# Reshaping a small binder against a Link domain

A tyrosine on one of the target's loops lay against the binder's second helix, where both oily and polar side chains met its ring. The target was the Link domain of rat hyaluronan and proteoglycan link protein 1, and the binder was a 64-residue miniprotein that touched it with two helices. All structures and outcomes here were computed, and none was measured in an experiment.

Target sequence: VVFPYFPRLGRYNLNFHEARQACLDQDAVIASFDQLYDAWRGGLDWCNAGWLSDGSVQYPITKPREPCGGQNTVPGVRNYGFWDKDKSRYDVFCFT

Starting binder: NNLSKEEQLRIVVETKERTREASQALIKLYKAQGGKDKRLERSILRLEYIIEQLIHIYQNIRDQ

In silico complex, binder last:
Amino acid sequence: VVFPYFPRLGRYNLNFHEARQACLDQDAVIASFDQLYDAWRGGLDWCNAGWLSDGSVQYPITKPREPCGGQNTVPGVRNYGFWDKDKSRYDVFCFT
Amino acid sequence: NNLSKEEQLRIVVETKERTREASQALIKLYKAQGGKDKRLERSILRLEYIIEQLIHIYQNIRDQ
């Protein structure tokens, strides 16, 4: 099961290594793209950009909406790109 | 004429990072005051929302 992880206060503050450890601390592993894609197919919708195991930062959208990139975007797992694992900070998607 | 696409993307990334730093500073203050100031909590949450919007702004600029 894929779930987004973030503290309620302090979102977007994990580099890749911290994100991986945060998942381990939850008895989970950092999710792969395939795992996130399968979760999106199952209805997972989350506007927060989070790390995946390959070092990309992505987020799953089933219902496009203005606060999540706009109404004109297509549903999907949206790829924000590959970012510096030490310096860039986002949330994370975990897999159990 | 004004800012290139690359310069716009750089500004958005820089602004996102500075907003994240501000949010972390306010979280420190919030905790130091006992974690009960609702105005400060709300301000932190608003900064986190701005970070999220800057991520989307980045993608919109990049994809033009």

Each design changed the baseline, meaning the best binder so far.

## Glu52 to Gln

The binder's Glu52, on the second helix, formed a salt bridge with the target's Arg11, hydrogen-bonded to Tyr12 and rested against Cys47. Predicted affinity fell when it became Gln, and no reliable pose emerged. Losing the charge may have cost the salt bridge while gaining nothing in return.

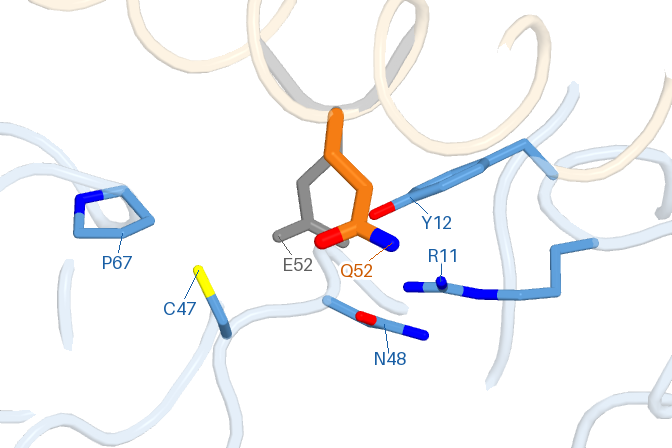
Glu52 to Gln, overlaid on the earlier pose near target Arg11, Tyr12 and Cys47, with the old side chain gray, the new one orange and the target blue. Throughout, dashed lines are the polar contacts of just the one model drawn; the text counts only contacts that most of the models share.

## Arg20 to Lys and Gln59 to Lys

Arg20, on the binder's first helix, hydrogen-bonded to the target's Asn13 and lay against Arg89. Gln59, on the second, met the target's Tyr59, Tyr80 and Asn79 backbone. Together, the two lysines loosened predicted binding. The pose was uncertain, and either change could have been responsible.

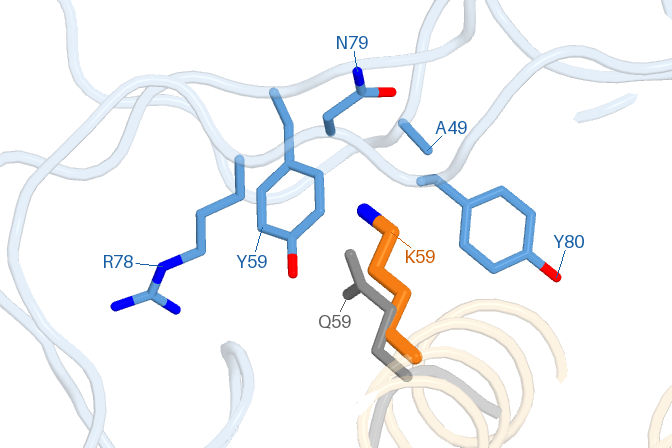
Gln59 to Lys, overlaid on the earlier pose beside target Tyr59, Asn79 and Tyr80.

## His56 to Ser

The binder's His56 nestled among the target's Cys47, Cys68, Gly69 and Tyr59, hydrogen-bonding to that tyrosine. The Ser version was predicted to bind more loosely and had no dependable pose. Serine was probably too small to fill the ring's space.

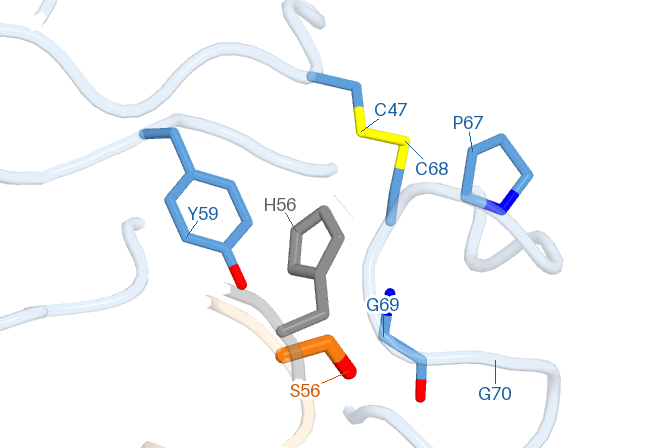
His56 to Ser near target Cys47, Tyr59, Cys68 and Gly69.

## Ile55 to Asp

The binder's Ile55 sat in a largely aromatic patch formed by the target's Tyr12, Ala49, Tyr80 and Tyr90. With Asp there, modelled binding underperformed the baseline, and the complex could not be placed confidently. Burying a charge among those rings was likely costly.

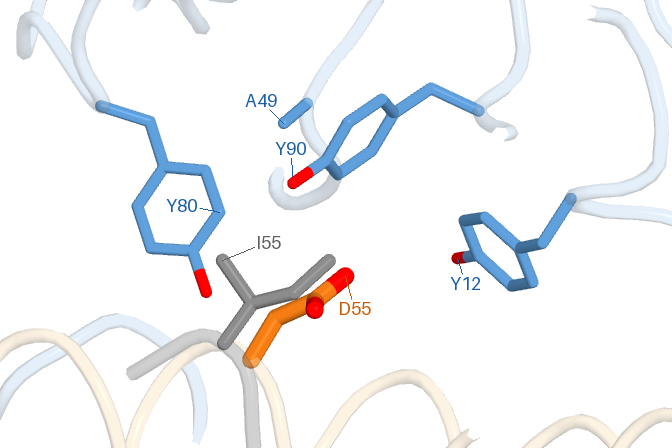
Ile55 to Asp among target Tyr12, Ala49, Tyr80 and Tyr90.

## Ile55 to Val

Next, the same isoleucine in the tyrosine patch became Val, one carbon smaller. By prediction, this variant may well bind as tightly as the baseline. Val55 kept only the contact with target Tyr80, and the binder's Glu52 lost its bonds to Arg11 and Tyr12. Staying hydrophobic apparently sufficed, but the baseline retained Ile.

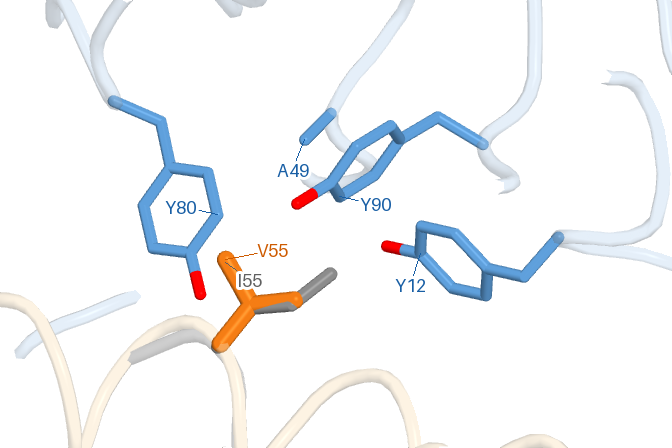
Ile55 to Val among target Tyr12, Ala49, Tyr80 and Tyr90.

## Gln53 to Lys

Gln53, on the binder's second helix, hydrogen-bonded to the backbone of the target's Pro67. Introducing Lys left predicted binding about intact. The lysine formed a salt bridge with target Glu66, and the binder's His56 picked up the Pro67 bond, while its Glu48 and Glu52 loosened their hold on Gly10 and Tyr12. Gains and losses seemed to cancel, and Gln stayed.

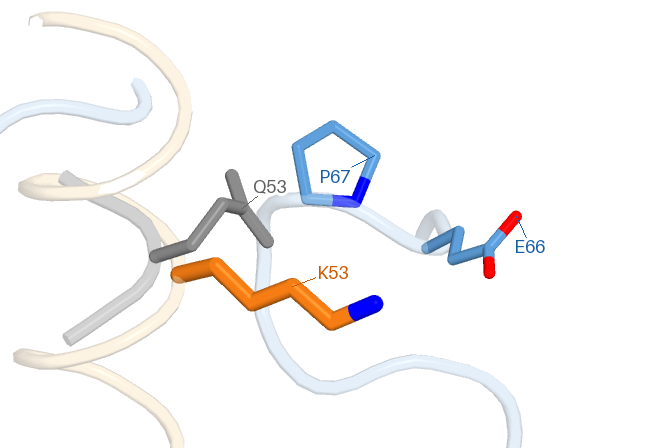
Gln53 to Lys beside target Glu66 and Pro67.

## Glu52 to Lys and Ile55 to Phe

This design replaced both the binder's partner for target Arg11 and its isoleucine in the tyrosine patch. Computed affinity was reduced, with no trustworthy pose. Lysine may have repelled Arg11, or phenylalanine may have crowded the patch.

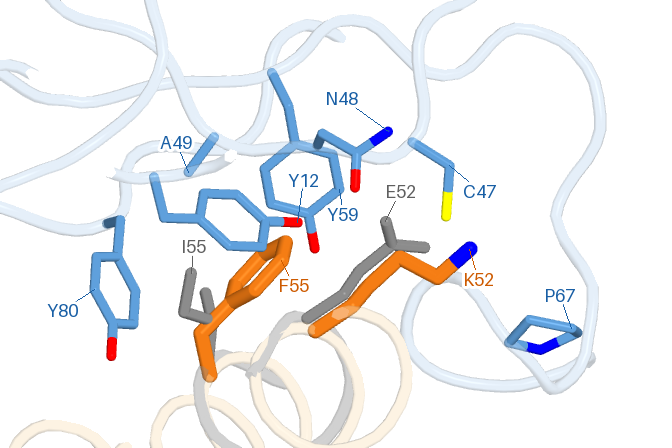
Glu52 to Lys and Ile55 to Phe near target Tyr12, Cys47, Ala49 and Tyr80.

## Glu52 to Asn

The binder's Glu52, still paired with target Arg11 and Tyr12, now became a shorter, neutral amide. The change greatly tightened predicted binding, and this design became the baseline.

Asn52 settled against the target's Asn48. The salt bridge disappeared, as did packing from the binder's Lys16, Glu41 and Ile55 onto Tyr90, Leu9 and Tyr12, respectively, so the contacts alone did not explain the gain. Since the longer amide of Gln had fared poorly, a compact fit probably mattered more than charge.

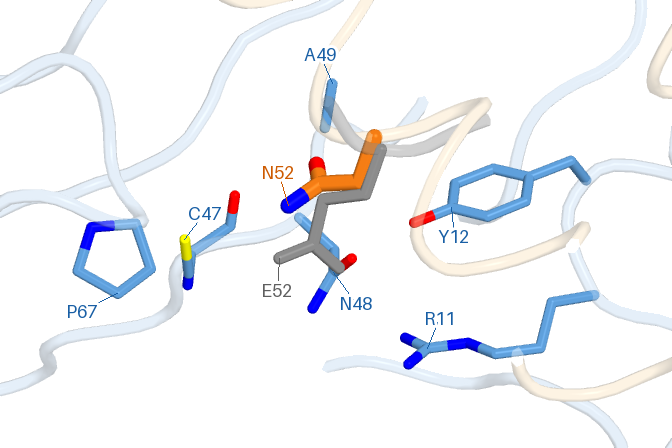
Glu52 to Asn near target Arg11, Tyr12, Cys47 and Asn48.

## Glu48 to Val and Ile55 to Lys

The binder's Glu48 hydrogen-bonded to the backbone of target Gly10 and Arg11, while Ile55 touched Ala49, Tyr80 and Tyr90. The sequence carrying Val and Lys was predicted to bind far more loosely and lacked a convincing pose. Valine's side chain cannot make those hydrogen bonds, and lysine brought charge to an oily site, so both were plausible causes.

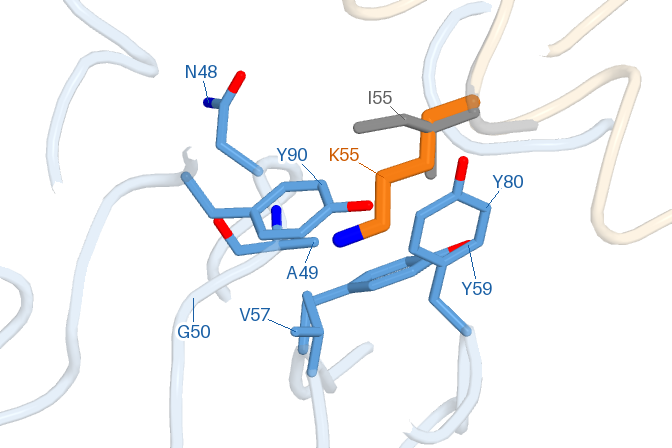
Ile55 to Lys, overlaid on the earlier pose among target Ala49, Tyr80 and Tyr90.

## Lys16 to Arg

Lys16, on the binder's first helix, only grazed the target's Tyr80 and Tyr90. The Arg variant outperformed the baseline in predicted binding and replaced it. Arg16 lay against Tyr90 and hydrogen-bonded to the backbone of target Arg89. Its longer reach and flat guanidinium group likely made both possible.

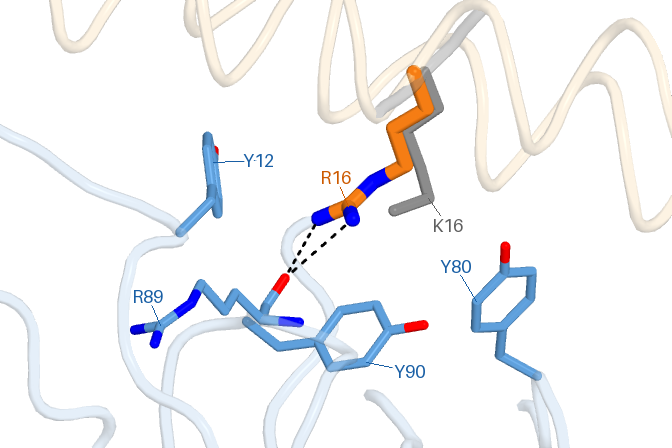
Lys16 to Arg near target Tyr80, Arg89 and Tyr90.

## Gln53 to Asp

The binder's Gln53, still bonded to the target's Pro67 backbone, became Asp. This variant was expected to bind far less tightly, and its pose was unresolved. Aspartate cannot donate that hydrogen bond and may have repelled the target's Glu66, which would fit the earlier tolerance of Lys.

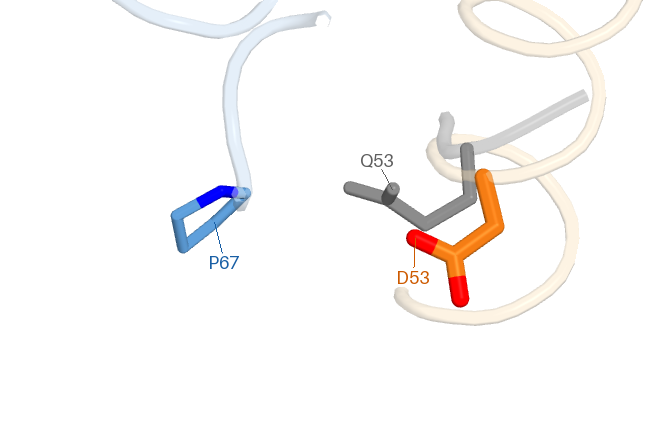
Gln53 to Asp, overlaid on the earlier pose beside target Pro67.

## Arg16 to Glu and Asn52 to Ser

The binder's Arg16 held target Arg89 and Tyr90. In this baseline, Asn52 touched Tyr12 and hydrogen-bonded to the target's Asn48 and Cys47 backbone. Introducing Glu and Ser sharply lowered predicted binding, leaving no credible pose. Both previously favorable side chains went at once, so their shares of the loss were unclear.

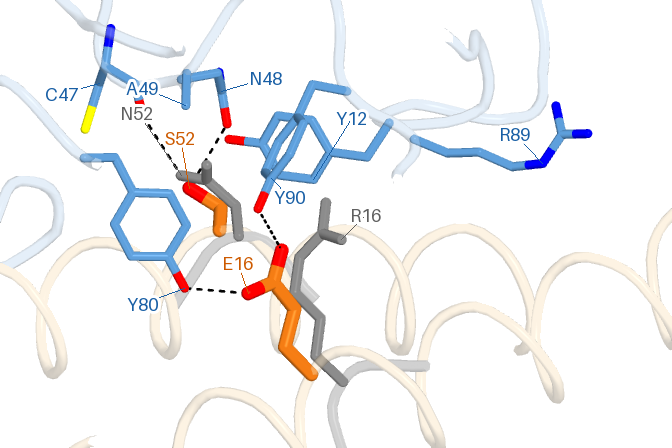
Arg16 to Glu and Asn52 to Ser near target Tyr12, Cys47, Asn48, Arg89 and Tyr90.

## Arg20 to Leu and Ile55 to Glu

The binder's Arg20 bonded to target Asn13 while sitting near the like-charged Arg89, and Ile55 occupied the tyrosine patch. Predicted affinity dropped steeply with Leu and Glu in their places.

Leu20 touched Tyr12 and Arg89 but gave up the Asn13 bond, and Glu55 lay against Tyr80 and Tyr90. The binder's Asn52 lost packing, and its Glu48 lost the bond to Gly10. The drop resembled other designs with a charge at 55, though Leu20 may have contributed.

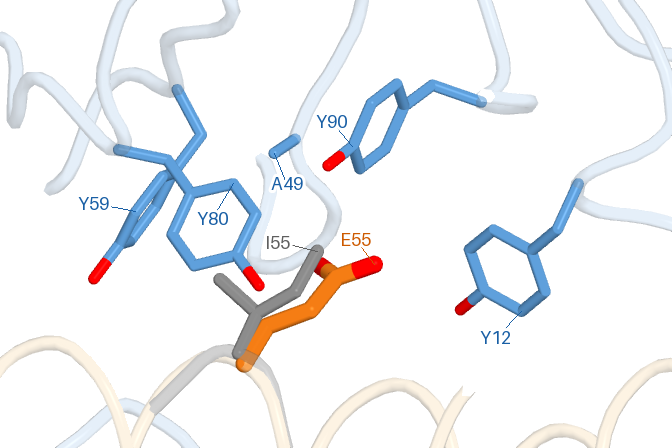
Ile55 to Glu among target Tyr12, Ala49, Tyr80 and Tyr90.

## Gln24 to Glu

Gln24, on the binder's first helix, hydrogen-bonded to the target's Asn13. Swapping in Glu loosened modelled binding. Glu24 still touched Asn13, but the hydrogen bond was gone, suggesting that the amide's ability to donate one mattered.

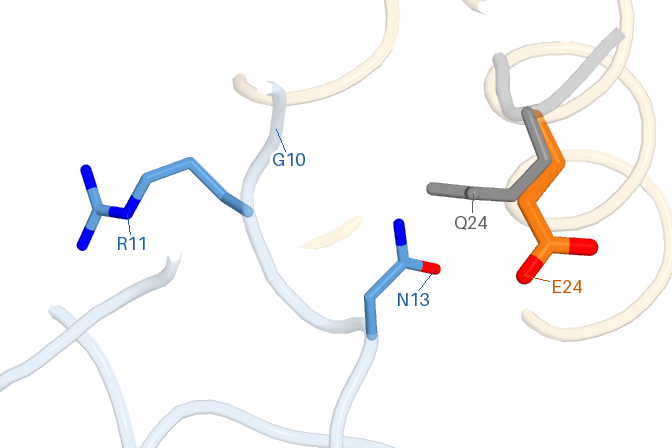
Gln24 to Glu near target Gly10, Arg11 and Asn13.

## Ile44 to Leu and Ile51 to Ala

On the binder's second helix, Ile44 rested on the target's Leu9 and Ile51 on Tyr12. The sequence with Leu and Ala was predicted to bind much more loosely, with no firm pose. Alanine probably left Tyr12 less covered, although the reshaping at 44 could also have hurt.

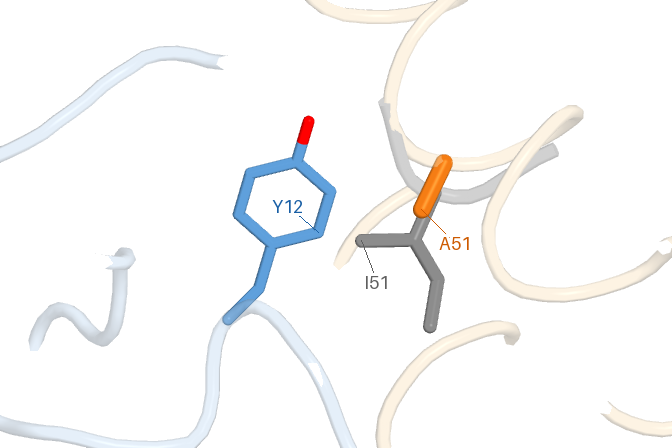
Ile51 to Ala beside target Tyr12.

## Gln59 to Met and Asp63 to Glu

The binder's Gln59 lay against target Tyr59 and Tyr80, hydrogen-bonding to Tyr59 and the Asn79 backbone. Asp63, a helical turn further along, had no steady partner. With Met and Glu, predicted binding surpassed the baseline, and both changes were kept.

Met59 traded the hydrogen bonds for packing across target Tyr59, Arg78, Asn79 and Tyr80, while Glu63 formed a salt bridge with Arg78. A flexible hydrophobe suits aromatic rings, and a longer acid reaches further, but neither change was tested alone.

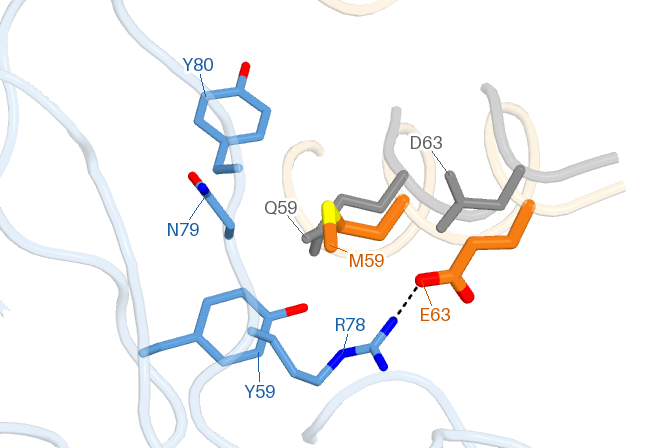
Gln59 to Met and Asp63 to Glu near target Tyr59, Arg78, Asn79 and Tyr80.

## What this target wants

That design was the best overall. It carried Arg16, Asn52, Met59 and Glu63, had a confidently modelled interface, and was predicted to bind far better than the start.

Final binder: NNLSKEEQLRIVVETRERTREASQALIKLYKAQGGKDKRLERSILRLEYIINQLIHIYMNIREQ

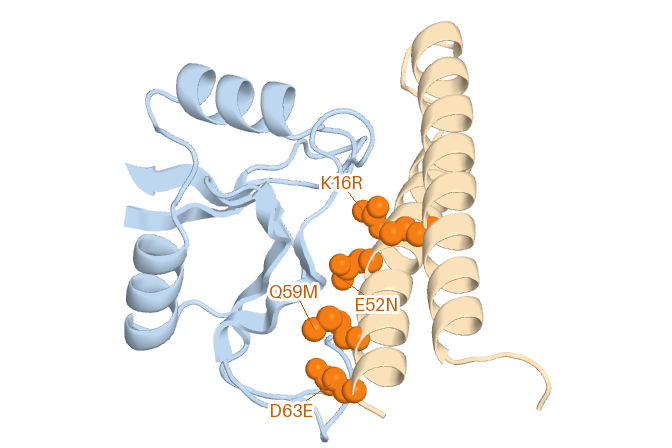
The final complex, with the target pale blue, the binder pale orange and the changed side chains as orange spheres.

The predictions favored an interface carried mainly by the binder's second helix. There they preferred a compact amide at 52 beside target Asn48, a branched hydrophobe at 55 against Tyr80, and histidine at 56 against Tyr59. Met59 and Glu63 were favored as a pair near target Arg78. On the first helix, they favored Arg16 against target Tyr90 and Gln24 bonding to Asn13.

The binder's Arg20, Ile44, Glu48 and Ile51 also looked worth keeping, though each was only changed alongside another residue. The predictions argued against a charge at 55, an acid at 24 or 53, the longer amide at 52 and a tiny side chain at 56.